# Interface replacements in a nanobody designed against arsenate reductase

Target, an arsenate reductase from the Terrabacteria group (possibly a single domain): MKRVAFICVHNSCRSQMAEAFGRILGLGVMEAYSAGTETRPAINQDAVRIMKEIGVDMELLQKPKLLEDIPAVDIVVTMGCNVSCPLLPCQHREDWGLDDPSGKSDEEFRVVRNLIQAKMKDLLRRLESGAV

Starting nanobody: QVQLQESGGGLVEAGGSLRLSCLGSGLTFGNNYIGWFRQAPGKEREFVASIFLYDGTTNYADSVKGRFTISRDNAKNTVYLQMSSLKPEDTAVYYCAGPAGYRRYVWGQGTQVTVSS

Predicted structure:
């Protein structure tokens, strides 16, 4: 089973939503982690609320973490937050180029949430086929 | 606290069908997802199927695709695993599992499925 880390600067918004979808949709296919280079004390509360709309309680299951707080992973996915690509050892890297919804409307959060879900399904197809 | 109870296991001939049930109780049941796993004698526990309880999105292990179907009944707090075209290699203890906290799962007690040739 491949280990996948979702990375952004603060590990408070996009990468937390990605970890949640990876954990849920990737059950039995991947181990999902997330981390940041500079953490916040808590998950973005707009992200928490938006994920609760679809029955996901990120605060029950997740917290902001630094890169040193996660195990070695096989795949690194960056959220497009203009972070210098961290030098985590891994077999595969990709960037999802997501807009940062922080400080924006609920609808912008929903757009990013739904895009993360779509990109997660694509990643899972590639994992299952052996393409990554 | 979430508790899970499997039922519906038994002895069935190869090619037969069986439906497993996972009954959940507690405040967090149905919060995210329920997965089915199985463990054959002398083997590690393996993933079988999962369902996202919000939108019904499913995932299946390759070994069961086209033969097994996972479904839910939210009114009964129950997730089902419909197994068809059963093979002797499907013989295992079947477990359901759901999230219990950071990187932790709650597991049921398991139900035995035995497929005779």

The target site included a hydrophobic patch at the end of a helix (Ile24, Leu25, Leu27), a stretch from Ile54 to Lys65, and a strand bearing Ala32 and Tyr33. The binder initially met the patch mainly through CDR1, CDR2 and framework Phe47, while CDR3 reached target Leu61 and the strand. Residues are numbered sequentially along each chain, without an antibody numbering scheme.

All structures and outcomes were computed, and binding was never measured. Each candidate was made from, and compared with, the best design so far, termed the incumbent.

## CDR1 and CDR3

Candidate 1 combined p.Phe29Leu, p.Asn32Gly and p.Arg103Gly. In the binder, Phe29 had no stable target contact, Asn32 grazed target Gly55, and Arg103 hydrogen-bonded to the target Ala32 backbone while resting against target Tyr33. Computed binding went down sharply, and no reliable pose emerged. Losing the strand contacts was a plausible cause, although the new glycines could also have loosened the loops.

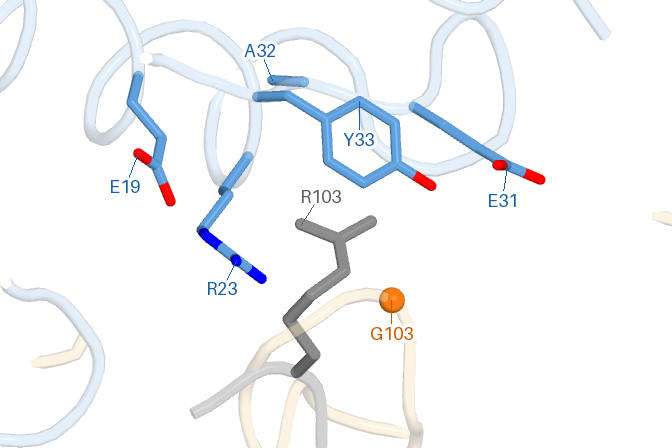
Binder p.Arg103Gly near target Glu19, Ala32 and Tyr33, with the old side chain gray, the new one orange and target residues blue. Throughout, dashed lines are the polar contacts of just the one model drawn; the description keeps to bonds found in a majority of the models.

Candidate 2 carried p.Phe29Ser, p.Tyr33Phe and p.Gly101Ser. Binder Phe29 lacked a steady partner, binder Tyr33 lay against target Ile24 and Leu27, and binder Gly101 brushed target Leu60 and Leu61. The candidate was predicted to bind better and became the incumbent. Contacts at these positions were unchanged, but binder Asn32 now met target Val56, and binder Tyr102 reached target Lys63. Removing a hydroxyl beside the hydrophobic patch may have helped, though no replacement could be credited alone.

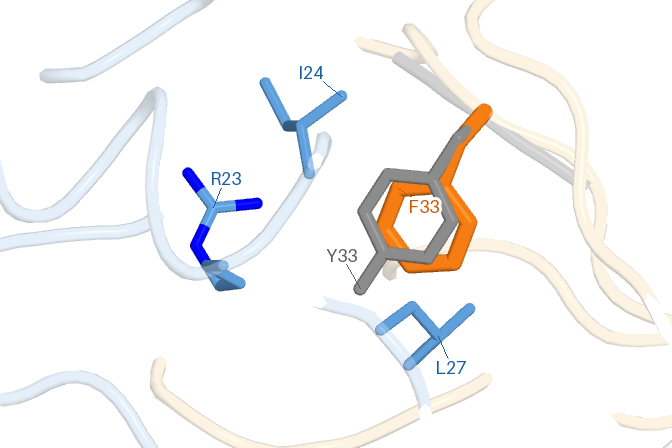
Binder p.Tyr33Phe with target Arg23, Ile24 and Leu27.

Candidate 3 introduced p.Ser101Val, where the serine lightly touched target Leu60 and Leu61. The predicted effect was strongly negative, and the binder could not be placed with confidence. Despite the nearby leucines, a hydrophobic side chain brought no benefit, perhaps because the β-branched valine crowded or distorted the loop.

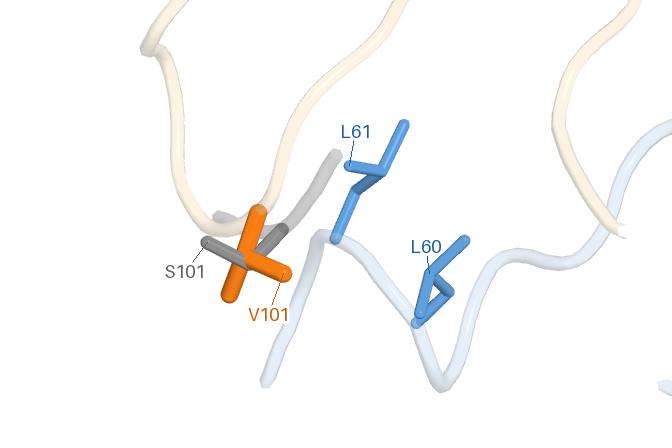
Binder p.Ser101Val beside target Leu60 and Leu61.

In candidate 4, p.Asn32Ser shortened a side chain that sat against target Ile24 and Val56. This was expected to enhance affinity and was carried forward. Serine kept those contacts, while binder Tyr102 gained packing against target Gln62 and binder Arg103 formed a salt bridge with target Glu19. A smaller CDR1 residue may thus have let CDR3 settle more closely.

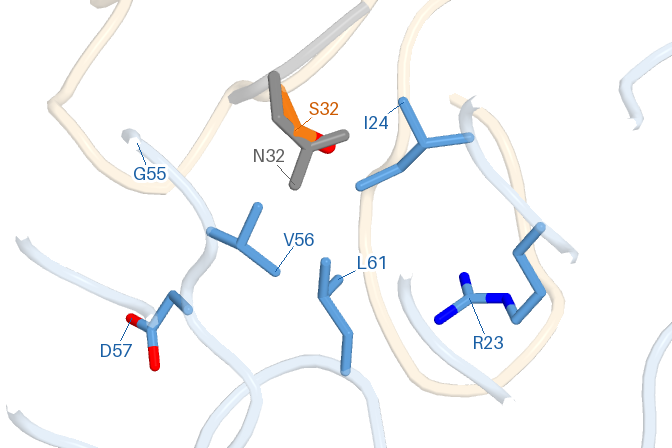
Binder p.Asn32Ser among target Ile24, Gly55, Val56 and Asp57.

Candidate 5 comprised p.Phe33Tyr, p.Thr57Ser and p.Arg103Asn. Binder Phe33 contacted target Ile24 and Leu27, binder Thr57 met target Leu25, and binder Arg103 engaged target Glu19, Ala32 and Tyr33. The set was predicted to weaken binding greatly. The tyrosine preserved the ring's contacts, but the serine only skimmed target Leu25 and Lys121, and the asparagine found no lasting partner. Binder Ser32 also lost target Ile24, and binder Tyr102 lost target Lys63. Asparagine probably lacked the reach and charge to stand in for arginine, although its share of the loss was not isolated.

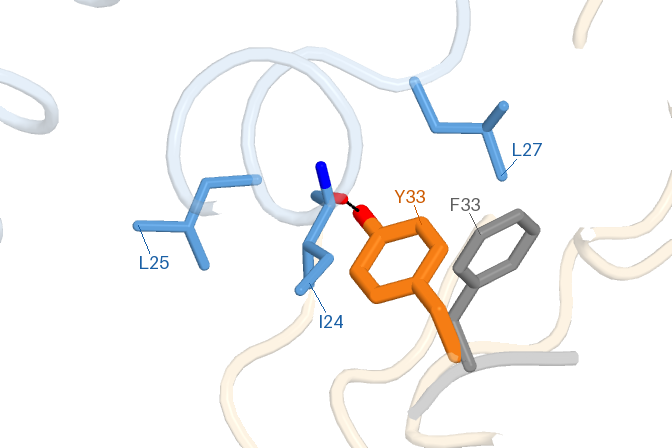
Binder p.Phe33Tyr with target Ile24, Leu25 and Leu27.

Candidate 6 joined p.Phe33Tyr with p.Ala100Val and p.Ser101Gly. The phenylalanine lay on target Ile24 and Leu27, and both CDR3 residues grazed target Leu60 and Leu61. Computed binding went down. The contacts stayed the same and did not explain the decline, which did, however, accompany the reversal of two replacements from candidate 2.

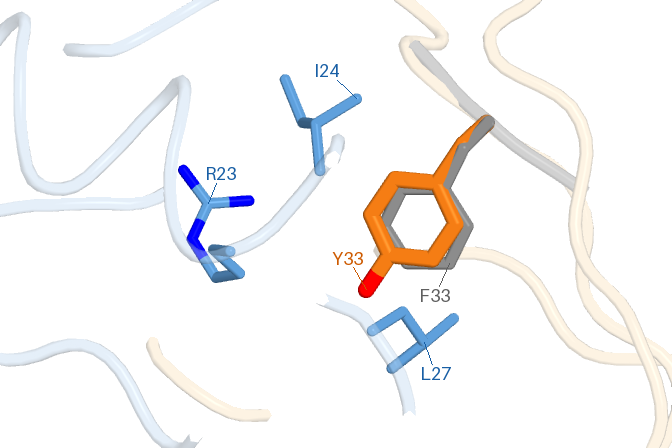
Binder p.Phe33Tyr beside target Arg23, Ile24 and Leu27.

Candidate 7 contained only p.Ala100Leu, at an alanine in marginal contact with target Leu60 and Leu61. Predicted binding was essentially unchanged, so the incumbent was retained. The leucine made equally marginal contact, suggesting that its extra hydrophobic surface was not buried against the target.

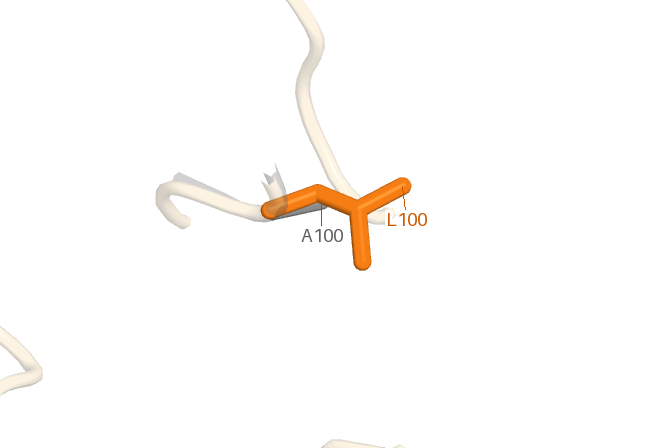
Binder p.Ala100Leu, with no target residue near enough to be drawn.

Candidate 8 altered CDR1 through p.Gly30Leu, p.Ser32Asn and p.Ile34Leu. The glycine brushed target Gly55, Asp57 and Leu61, the serine rested on target Ile24 and Val56, and the isoleucine had no regular target contact. The candidate was predicted to bind much worse. Binder Leu30 made no steady contact, and binder Asn32 kept only target Ile24. Binder Leu34 grazed target Leu27, and binder Asn59 gained a hydrogen bond to the target Leu25 backbone. Restoring asparagine probably contributed to the decline, given candidate 4, and the loop may also have needed glycine's backbone freedom.

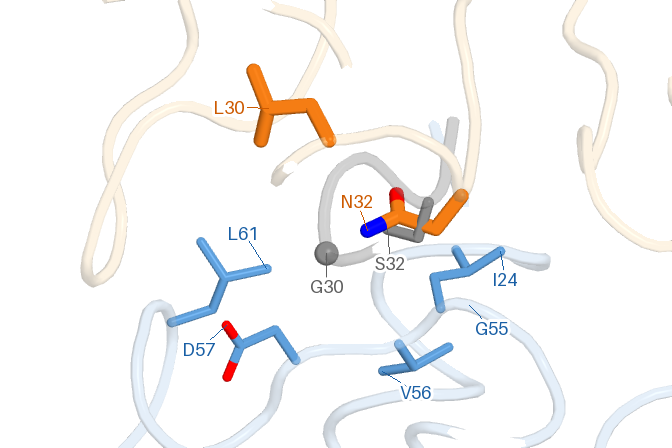
Binder p.Ser32Asn and p.Gly30Leu near target Ile24, Gly55, Val56 and Asp57.

Candidate 9 carried p.Ser29Leu, p.Arg103Gly and p.Tyr105Leu. The serine skimmed target Gly55 and Val56, the arginine held target Glu19, Ala32 and Tyr33, and the tyrosine just reached target Leu27. Together the replacements were expected to reduce affinity substantially. The glycine only brushed target Arg23 and Leu61, and binder Leu29 only target Gly55. Binder Ser32, Phe52 and Asn59 lost contacts with target Val56, Leu25 and Leu27, respectively. Binder Leu105 packed against target Leu27, and the CDR3 backbone hydrogen-bonded to target Arg23, but these gains apparently could not offset the missing arginine and the other losses.

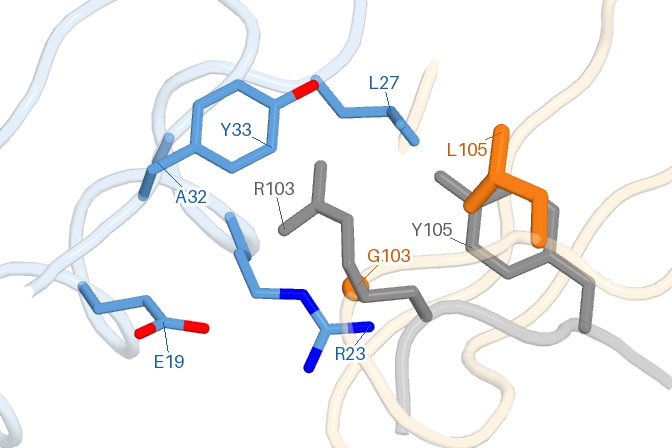
Binder p.Arg103Gly and p.Tyr105Leu with target Glu19, Arg23, Leu27, Ala32 and Tyr33.

## CDR2 and the neighbouring loops

Candidate 10 combined p.Ile34Met, p.Phe52Tyr and p.Thr57Ser. The isoleucine had no stable target partner, the phenylalanine lay against target Ile24, Leu25 and Val56, and the threonine met target Leu25. Computed binding went up, and this candidate became the incumbent. Binder Tyr52 retained the ring packing and added a hydrogen bond to the target Ile54 backbone, while binder Asn59 gained one to the target Leu25 backbone. The methionine made no steady contact, the serine only grazed target Leu25, and binder Phe37 lost its packing against target Leu27. The new hydrogen bonds plausibly outweighed the lost packing.

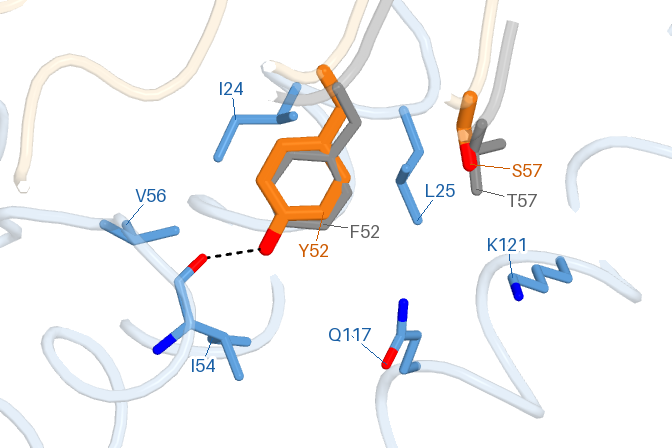
Binder p.Phe52Tyr and p.Thr57Ser near target Ile24, Leu25, Ile54 and Val56.

Candidate 11 comprised p.Ser29Leu, p.Tyr52Phe and p.Ala100Ser. The serine brushed target Gly55 and Val56, the tyrosine engaged target Ile24, Leu25, Ile54 and Val56, and the alanine skimmed target Leu60 and Leu61. The predicted effect was negative. Phenylalanine packed as before but could not hydrogen-bond to target Ile54. Binder Leu29 had no steady contact, and binder Ser100 remained peripheral. A salt bridge also appeared between binder Asp55 and target Lys121. The result fitted a useful role for the tyrosine hydroxyl, without isolating it.

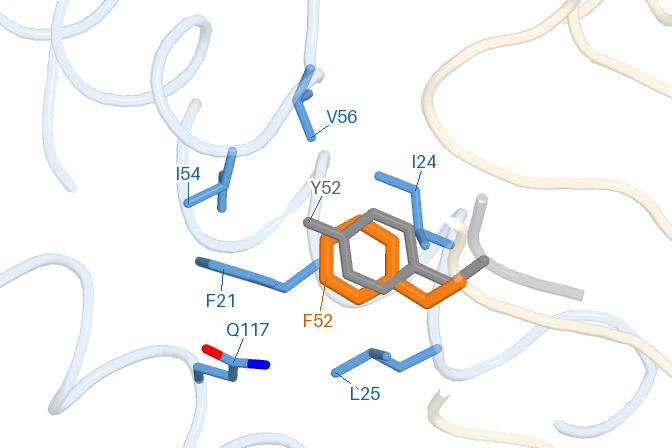
Binder p.Tyr52Phe among target Ile24, Leu25, Ile54 and Val56.

## The loops facing target Ile54 to Lys65

Candidate 12 introduced p.Ser29Asn, p.Pro99Leu and p.Tyr102Leu. The serine lightly touched target Gly55 and Val56, the proline rested on target Leu61, and the tyrosine spread across target Leu61, Gln62, Lys63 and Lys65. This combination was predicted to weaken binding severely and gave no dependable pose. Losing both proline's rigidity and the broad aromatic surface may have disorganized CDR3.

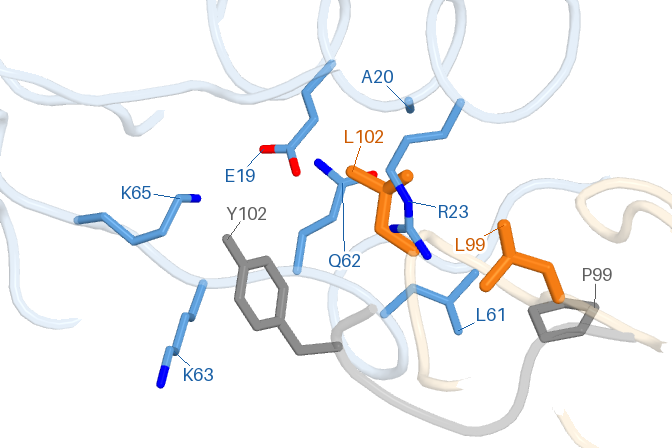
Binder p.Tyr102Leu and p.Pro99Leu, superimposed on the earlier design's pose, near target Leu61, Gln62, Lys63 and Lys65.

In candidate 13, p.Tyr54Val replaced a CDR2 ring that leaned on target Ile54. Computed binding fell steeply, and the binder's placement became uncertain. Valine, though hydrophobic, was probably too short to reproduce the packing, or it may have reshaped the loop.

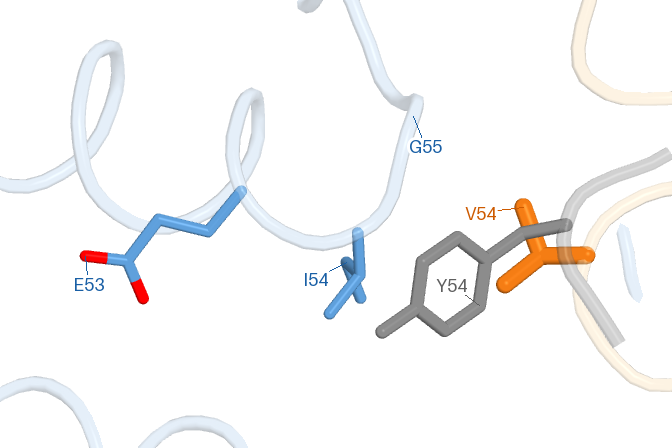
Binder p.Tyr54Val beside target Glu53, Ile54 and Gly55.

Candidate 14 carried p.Ser101Asp, at a serine that grazed target Arg23, Leu60 and Leu61. It was predicted to bind far worse, and no convincing complex was obtained. Placing a charge beside the leucines may have cost more than any attraction to the arginine could repay. Together with the valine result, this also suggested that the position had little room.

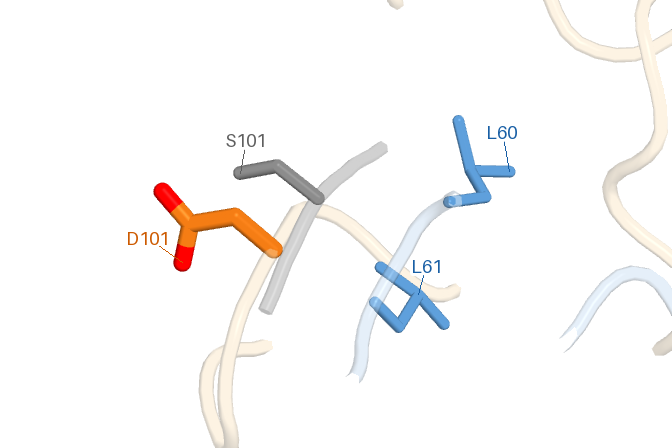
Binder p.Ser101Asp with target Leu60 and Leu61.

Candidate 15 combined p.Ser101Ala, p.Tyr102His and p.Tyr105Leu. Binder Ser101 skimmed target Arg23, Leu60 and Leu61, binder Tyr102 covered target Leu61, Gln62, Lys63 and Lys65, and binder Tyr105 brushed target Leu27. The changes were expected to reduce affinity markedly. The alanine still grazed the leucines, but the histidine kept only slight contact with target Leu61, and binder Leu105 had no steady partner. Binder Asn59 lost its hydrogen bond to target Leu27, although binder Phe37 and Arg103 gained packing against target Leu27 and Arg23, respectively. The smaller, more polar ring at binder position 102 was a likely contributor.

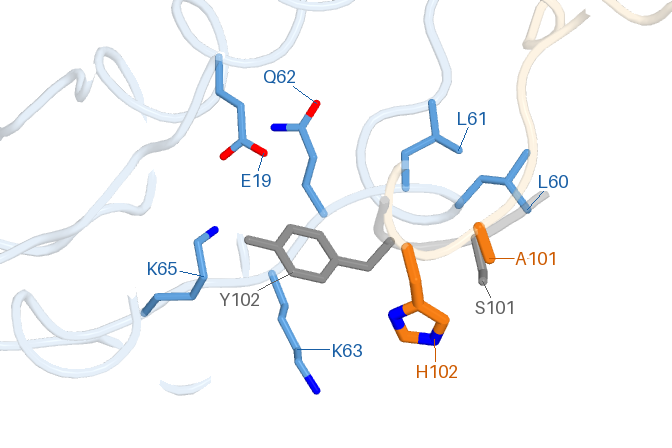
Binder p.Tyr102His and p.Ser101Ala near target Leu60, Leu61, Gln62, Lys63 and Lys65.

Candidate 16 comprised p.Ser29Tyr, p.Ser50Asn and p.Pro99His. Binder Ser29 grazed target Gly55 and Val56, binder Ser50 sat against target Leu27, and binder Pro99 met target Leu61. The predicted effect was large and negative, with no trustworthy pose. Each replacement added bulk, so crowding was plausible, but it could not be traced to one position.

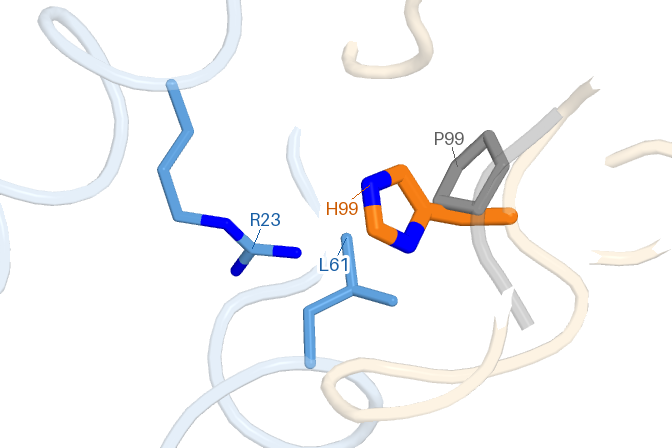
Binder p.Pro99His, superimposed on the earlier design's pose, with target Arg23 and Leu61.

## The whole interface

Candidate 10 was the best design overall: QVQLQESGGGLVEAGGSLRLSCLGSGLTSGNSFMGWFRQAPGKEREFVASIYLYDGSTNYADSVKGRFTISRDNAKNTVYLQMSSLKPEDTAVYYCAGPASYRRYVWGQGTQVTVSS

It carried p.Phe29Ser, p.Asn32Ser, p.Tyr33Phe, p.Ile34Met, p.Phe52Tyr, p.Thr57Ser and p.Gly101Ser. Its interface was modelled with confidence, and it was predicted to bind far better than the starting nanobody.

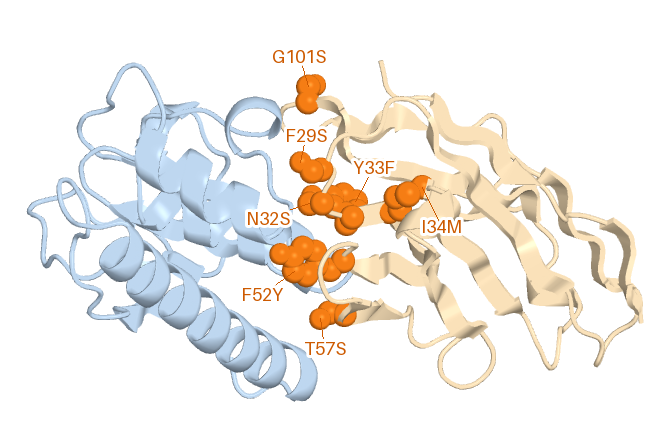
The final complex, with the target pale blue, the binder pale orange and side chains that differ from the start as orange spheres.

The predictions favored aromatic cover over target Ile24, Leu25 and Leu27, supplied by binder Phe33, Phe47 and Tyr52, with small serines at binder positions 32 and 50. Hydrogen bonds to the target backbone bordered this packing: binder Tyr52 bonded to target Ile54, binder Asn59 to target Leu25 and Leu27, and binder Gly30 to target Asp57. The preferred binder also kept Tyr54 against target Ile54, rigid Pro99 and broad Tyr102 around target Leu61, and a long, positive Arg103 linking target Glu19 to the strand, despite the like charge of nearby target Arg23.

Single replacements gave the clearest guidance. In the binder, the predictions favored serine over asparagine at 32, tyrosine over valine at 54, and serine over valine or aspartate at 101, while leucine at 100 added nothing. Less certainly, because other replacements accompanied them, the predictions also argued against removing binder Arg103, shrinking Tyr102, or putting larger residues in place of Ser29, Gly30, Ser50 or Pro99.